# Swapping residues in a minibinder against a Klebsiella tetratricopeptide repeat protein

The target is a tetratricopeptide repeat protein from Klebsiella.

Target sequence: MANSRVYYTSCDCYSTTSDRDSQLSKLKAAGENGDVEAQYALGLMYLYGEILDVDYQQAKIWYEKAAAQNDAQAQFELGVMNERGEGGNINTGQAITWFGLACKNGHKEGCKCQEYLLKSKGISE

Starting binder: EEEEEEEEEEVERILEEGKRLMEEAKKKGSESAMLSIHRSFPSAVRSYPQNIARRGMRRMNRVFYKELQ

Computed backbone of the complex, before any changes:
């Protein structure tokens, strides 16, 4: 427990709300301006939480922005989210599509996941 | 139960390495390095049980945000 910022109010996870909002606003602004790294980072923050509350819909929005810029890792994460039903119903067909796109853009695990799902559904392509 | 604790310790070690790298990137003033470390963490822990991996990712989100300030 760090006491350097708010010694008498407890741990550093309770930094002022204005400080958090300012840094988050900067990250969101970068993402809105097309910064693919910021878009991916926002996706991780909404998907797993801690600083932000978990929000699968927001995670999808940010990952989709990055995926639209051909970020293979974001495309892979969208595949995972669809396979797990995070932010909606499980959609294996959509997951296969996202994994395939990630694979096409160089994501090796995306290739493996697409192949696995196609095989498990009995689809020959 | 004890196997699950060992897996948690392994993820903890991965997290500590990520934290060290993040602090180094912060000291060098490389925001791009911090972003790269943050985005690499899911792949590093994906092979572990989902509850353990997700807890690790929450902690990495906190590490990332703390160093971003």
């Amino acid at each position: 427990m760090a006491n350097s910022r708010v010694y008498y109010t407890s741990c550093d996870c309770y930094s002022t709300t204005s400080d958090r909002d300012s840094q988050l606003s900067k990250l969101k602004a970068a993402g809105e301006n097309g910064d693919v790294e910021a878009q991916y980072a926002l996706g991780l923050m909404y998907l797993y939480g801690e600083i932000l509350d978990v929000d699968y819909q927001q995670a999808k929005i940010w990952y989709e922005k990055a995926a639209a810029q051909n970020d293979a890792q974001a495309q892979f994460e969208l595949g995972v989210m669809n396979e797990r039903g995070e932010g909606g119903n499980i959609n294996t067909g959509q997951a296969i599509t996202w994994f395939g796109l990630a694979c096409k853009n160089g994501h090796k695990e995306g290739c493996k996941c697409q192949e696995y799902l196609l095989k498990s559904k009995g689809i020959s392509e | 139960e004890e196997e699950e604790e060992e897996e948690e310790e392994e993820v903890e070690r991965i997290l500590e390495e990520g934290k060290r790298l993040m602090e180094e990137a912060k000291k060098k003033g490389s925001e791009s390095a911090m972003l790269s470390i943050h985005r690499s963490f899911p792949s590093a822990v994906r092979s572990y049980p989902q509850n353990i991996a997700r807890r690790g990712m929450r902690r990495m989100n906190r590490v990332f945000y703390k160093e971003l300030q």

All structures and changes in binding described here come from computation, not experiment.

## The arginines and the central patch

Trial 1 makes the binder swaps R46->Y and R54->K, which are predicted to destabilize the complex severely. R46 normally forms a salt bridge with target E77, while R54 pairs with target E86 and hydrogen-bonds to target Y56 and the L47 backbone. The variant cannot be placed reliably, perhaps because tyrosine lacks the charge and lysine offers fewer hydrogen bonds.

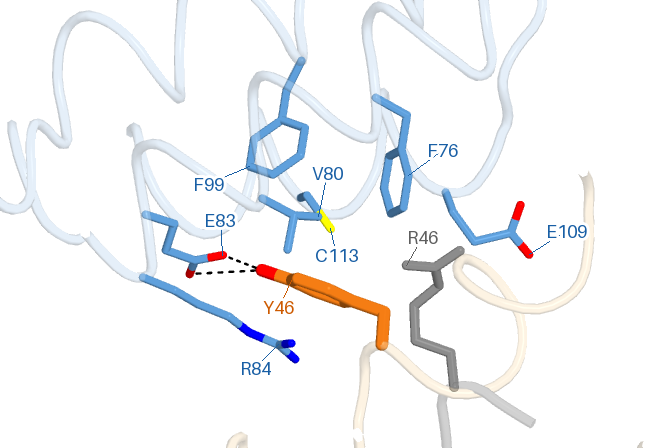
R46->Y near target F76, V80 and R84, with the old side chain gray, the new one orange and target residues blue. In every panel, a dashed line is a polar contact in that particular model; the text follows the consensus of the predictions, so the two can differ.

Trial 2, P42->Q with N61->W, also brings a large predicted destabilization. P42 rests against target L44, and N61 hydrogen-bonds to the backbone of target L44 and G49. No dependable binding mode emerges; both replacements may be too bulky.

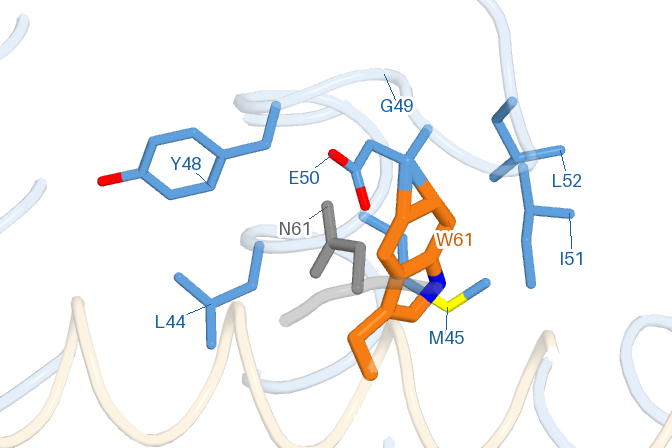
N61->W among target L44, M45, Y48 and G49.

In trial 3, S40->T and Q69->E are predicted to destabilize the complex heavily. S40 only grazes target Q73, as Q69 does target Q23. Such faint contacts don't explain why the variant's position becomes uncertain.

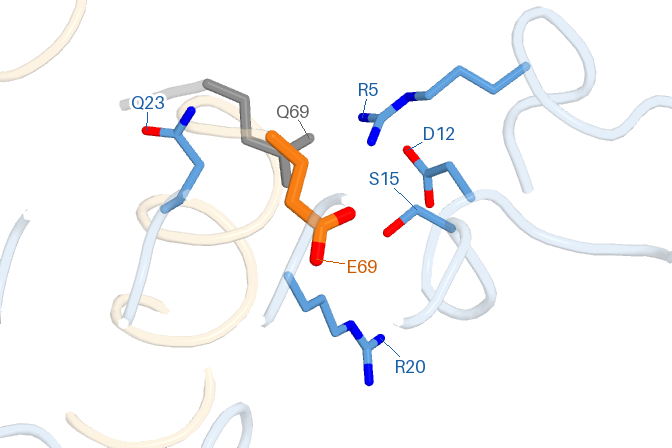
Q69->E near target R20 and Q23, with the variant overlaid on the earlier pose.

Trial 4 pairs R39->M with R58->H, and the predicted destabilization is large. R39 forms salt bridges with target E37 and D71 and hydrogen-bonds to target Q73, while R58 lies against target Y48. Methionine cannot make those salt bridges, a plausible reason that no clear pose remains, though histidine may contribute.

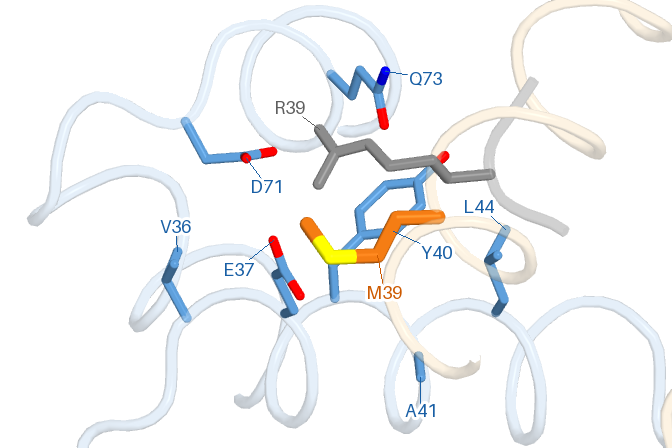
R39->M beside target E37, Y40, D71 and Q73.

## The C-terminus and the surface around target A41

Trial 5 tries L68->I and Q69->S, predicted to leave the complex much less stable. Both original residues merely brush target Q23, so the contacts give no account of why the binder's placement turns unreliable.

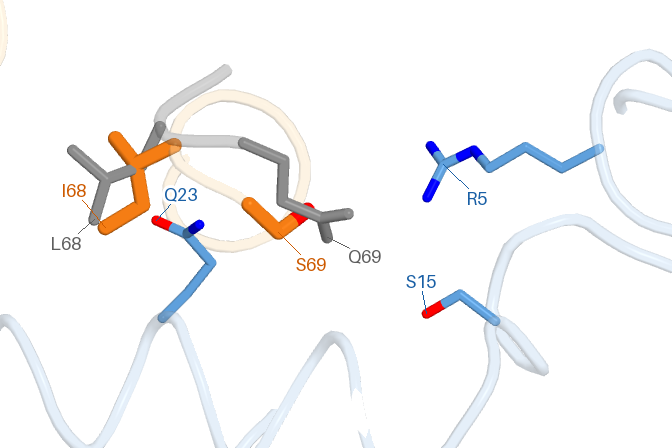
L68->I and Q69->S near target Q23, with the variant overlaid on the earlier pose.

With H38->V and N61->Y, trial 6 is predicted to destabilize the complex sharply. H38 covers target A41 and L44, which valine may be too short to do. As in trial 2, a ring replaces the amide that bonds to the target backbone, and no convincing pose is found.

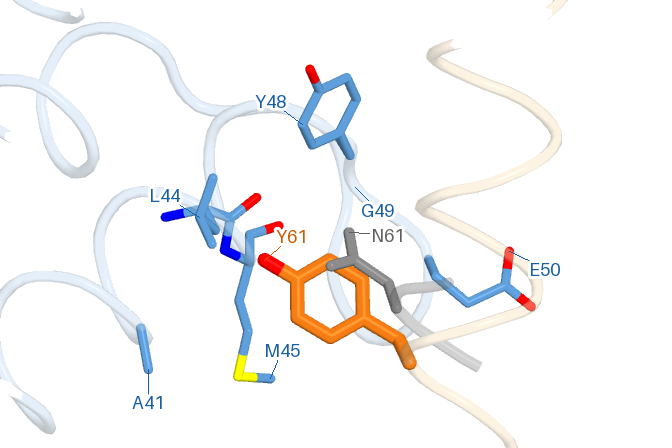
N61->Y beside target L44, M45 and G49.

Trial 7 combines L35->F and F64->L, for a large predicted loss of stability. Originally L35 meets target E37, and F64 sits on target A41 and M45. Now the binder shifts: F35 lies against target Y7 and T9, and L64 just reaches target C11. H38 leaves target A41 and L44, and R39 loses its backbone hydrogen bond with target Q73. The new contacts apparently don't make up for the old ones.

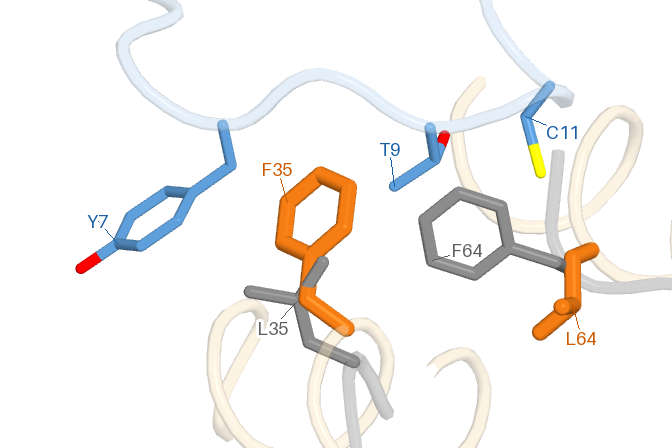
L35->F and F64->L near target Y7, T9 and C11, with the old binder overlaid on the new pose.

## Salt bridges and the site beside target Y48

Trial 8, R39->V plus R62->N, is predicted to be strongly destabilizing. Besides R39's salt bridges, it removes the one between R62 and target E50. Losing positive charge opposite these acids probably explains the lack of a settled pose.

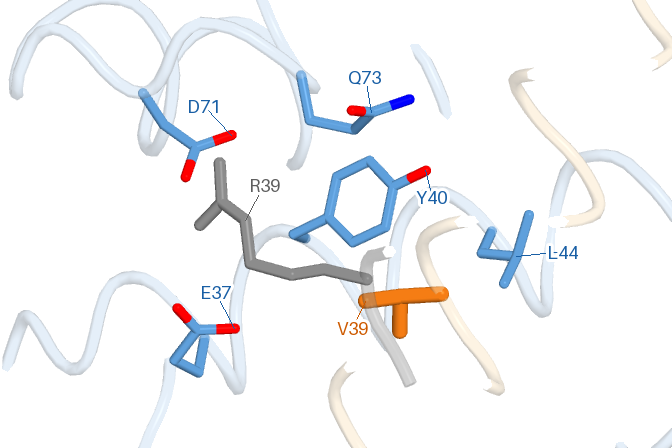
R39->V facing target E37, D71 and Q73.

For trial 9, R46->D and Q50->N, the prediction is a far less stable complex. Q50 only skims target R84 and E86, whereas R46 contacts target F76 and E77. The variant's pose is uncertain, but an aspartate there would likely repel E77.

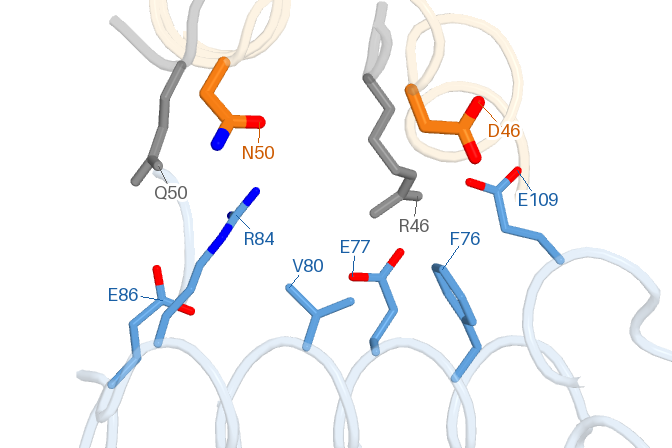
R46->D and Q50->N near target E77, R84 and E86, with the variant overlaid on the earlier pose.

L35->V and M57->Y, in trial 10, are predicted to destabilize the complex greatly. M57 nestles against target L44 and Y48, where a rigid ring may fit less well than a flexible chain. Valine could also fall short of target E37. No reliable pose is available to check either idea.

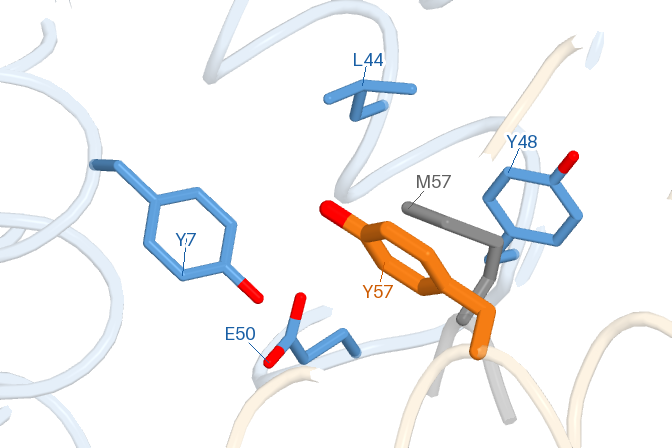
M57->Y beside target L44 and Y48.

Trial 11 uses M57->F and Q69->R, with another steep predicted drop in stability and no trustworthy placement. Phenylalanine lacks tyrosine's hydroxyl, so any trouble against target L44 and Y48 may lie in the ring itself. The accompanying swap prevents a firm conclusion.

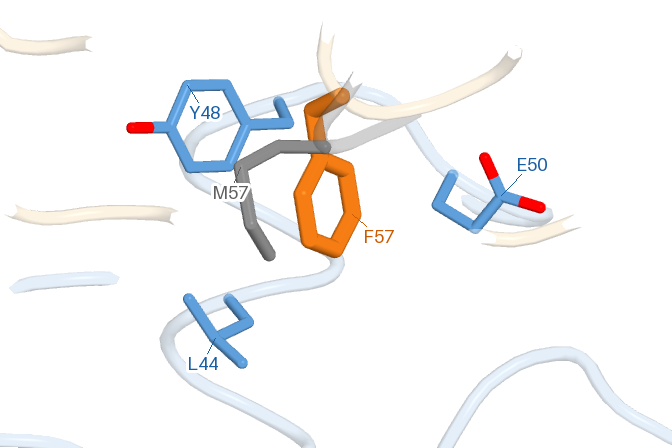
M57->F beside target L44 and Y48.

## The length of helix 3 and its neighbor, helix 2

In trial 12, K66->Y joins Q69->R, and the pair is predicted to destabilize the complex markedly. K66 has no lasting target contact and Q69 hardly any, which leaves the loss of a clear pose unexplained.

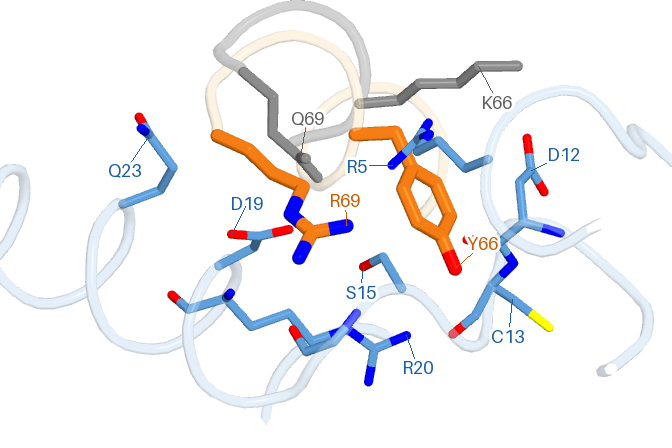
K66->Y and Q69->R near target D19, R20 and Q23, with the variant overlaid on the earlier pose.

Trial 13 introduces N61->L and Y65->D, at a large predicted cost in stability. Leucine is close to asparagine in size, but its side chain cannot hydrogen-bond to the target backbone. Y65 spreads over target R20, Q23, L24 and I51 and bonds to the R20 backbone, a span aspartate is unlikely to cover. The binder's position is left unresolved.

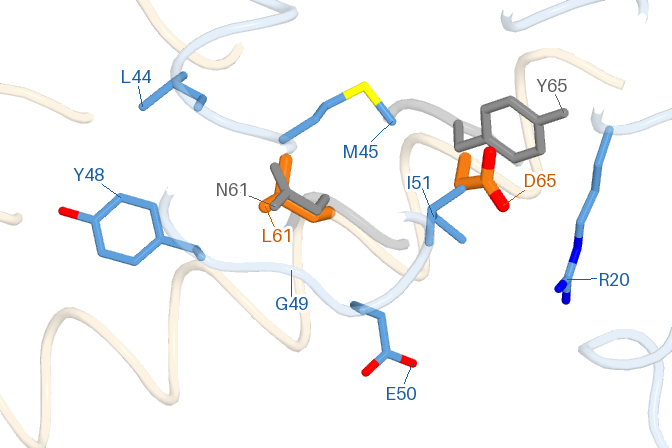
N61->L and Y65->D near target R20, L44 and I51, with the variant overlaid on the earlier pose.

Trial 14, R39->L with R54->Y, is predicted to destabilize the complex drastically. It removes the charges facing target E37, D71 and E86, and yields no credible pose. Like methionine and valine, leucine cannot supply R39's polar contacts, although none of the three was tried alone.

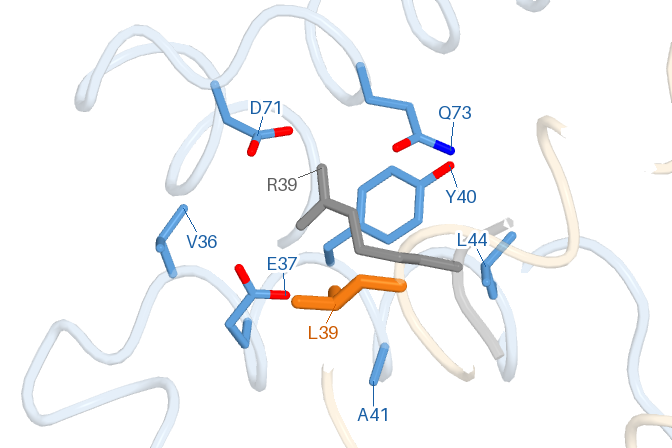
R39->L near target E37, D71 and Q73, with the variant overlaid on the earlier pose.

Trial 15 makes Q50->E and K66->D, which are predicted to stabilize the complex. Where Q50 made only a glancing contact, binder E50 forms a salt bridge with target R84, despite lying near the like-charged target E86. D66, like K66, makes no steady contact, and R54 gives up its hydrogen bonds to target L47 and Y56. The new salt bridge, which the asparagine of trial 9 could not offer, is the likeliest benefit, but D66 may help indirectly. Both swaps carry forward, replacing the starting sequence as the working design.

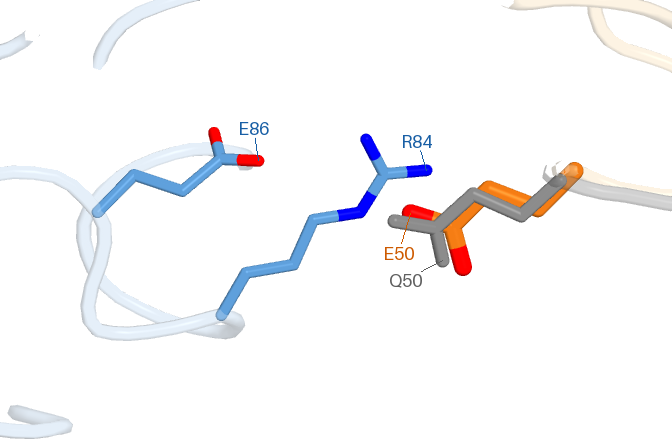
Q50->E beside target R84 and E86.

Trial 16 adds P42->A and R55->K, and is predicted to stabilize the complex relative to the working design. A42 keeps the contact with target L44, and neither R55 nor K55 steadily meets the target. Elsewhere, R58 gains contact with target E50, and Q69 with target R20. Alanine is small, unlike the glutamine of trial 2, and suits a helix better than proline, so it may help helix 2 settle. The swaps' effects cannot be separated, and both are kept.

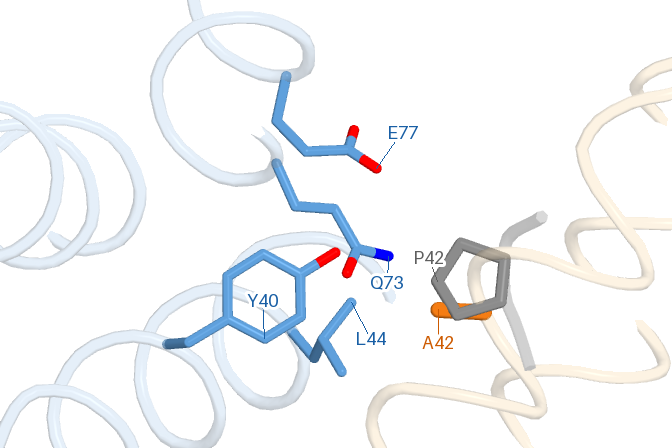
P42->A near target Y40, L44, Q73 and E77.

## The interface as a whole

The best design carries P42->A, Q50->E, R55->K and K66->D. It is predicted to form a much more stable complex than the starting binder, with a confidently modelled interface.

Final binder: EEEEEEEEEEVERILEEGKRLMEEAKKKGSESAMLSIHRSFASAVRSYPENIARKGMRRMNRVFYDELQ

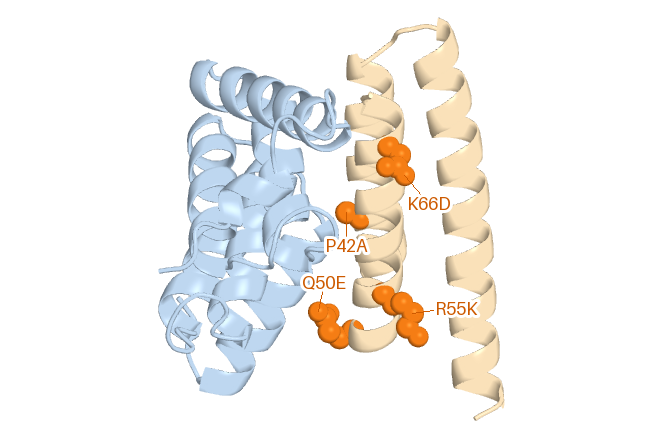
The final complex, with the target pale blue, the binder pale orange and side chains that differ from the start as orange spheres.

Every trial changed two residues, so preferences at single positions are inferences. The predictions favor a binder that covers the target's nonpolar A41, L44, M45 and Y48 with H38, a small residue at 42, a flexible M57 and an aromatic F64. N61 supplies a compact amide for the target backbone, while Y65 reaches target R20, L24 and I51.

Around this patch, they favor matched charges: binder R39 against target E37 and D71, R46 against target E77, R54 against target E86, and R62 against target E50. An acid at binder position 50 complements target R84.

The predictions argue against replacing those arginines, putting rings at 57 or 61, and shrinking 64 or 65. Light contact is no guarantee of tolerance, since every variant that altered Q69 fared much worse.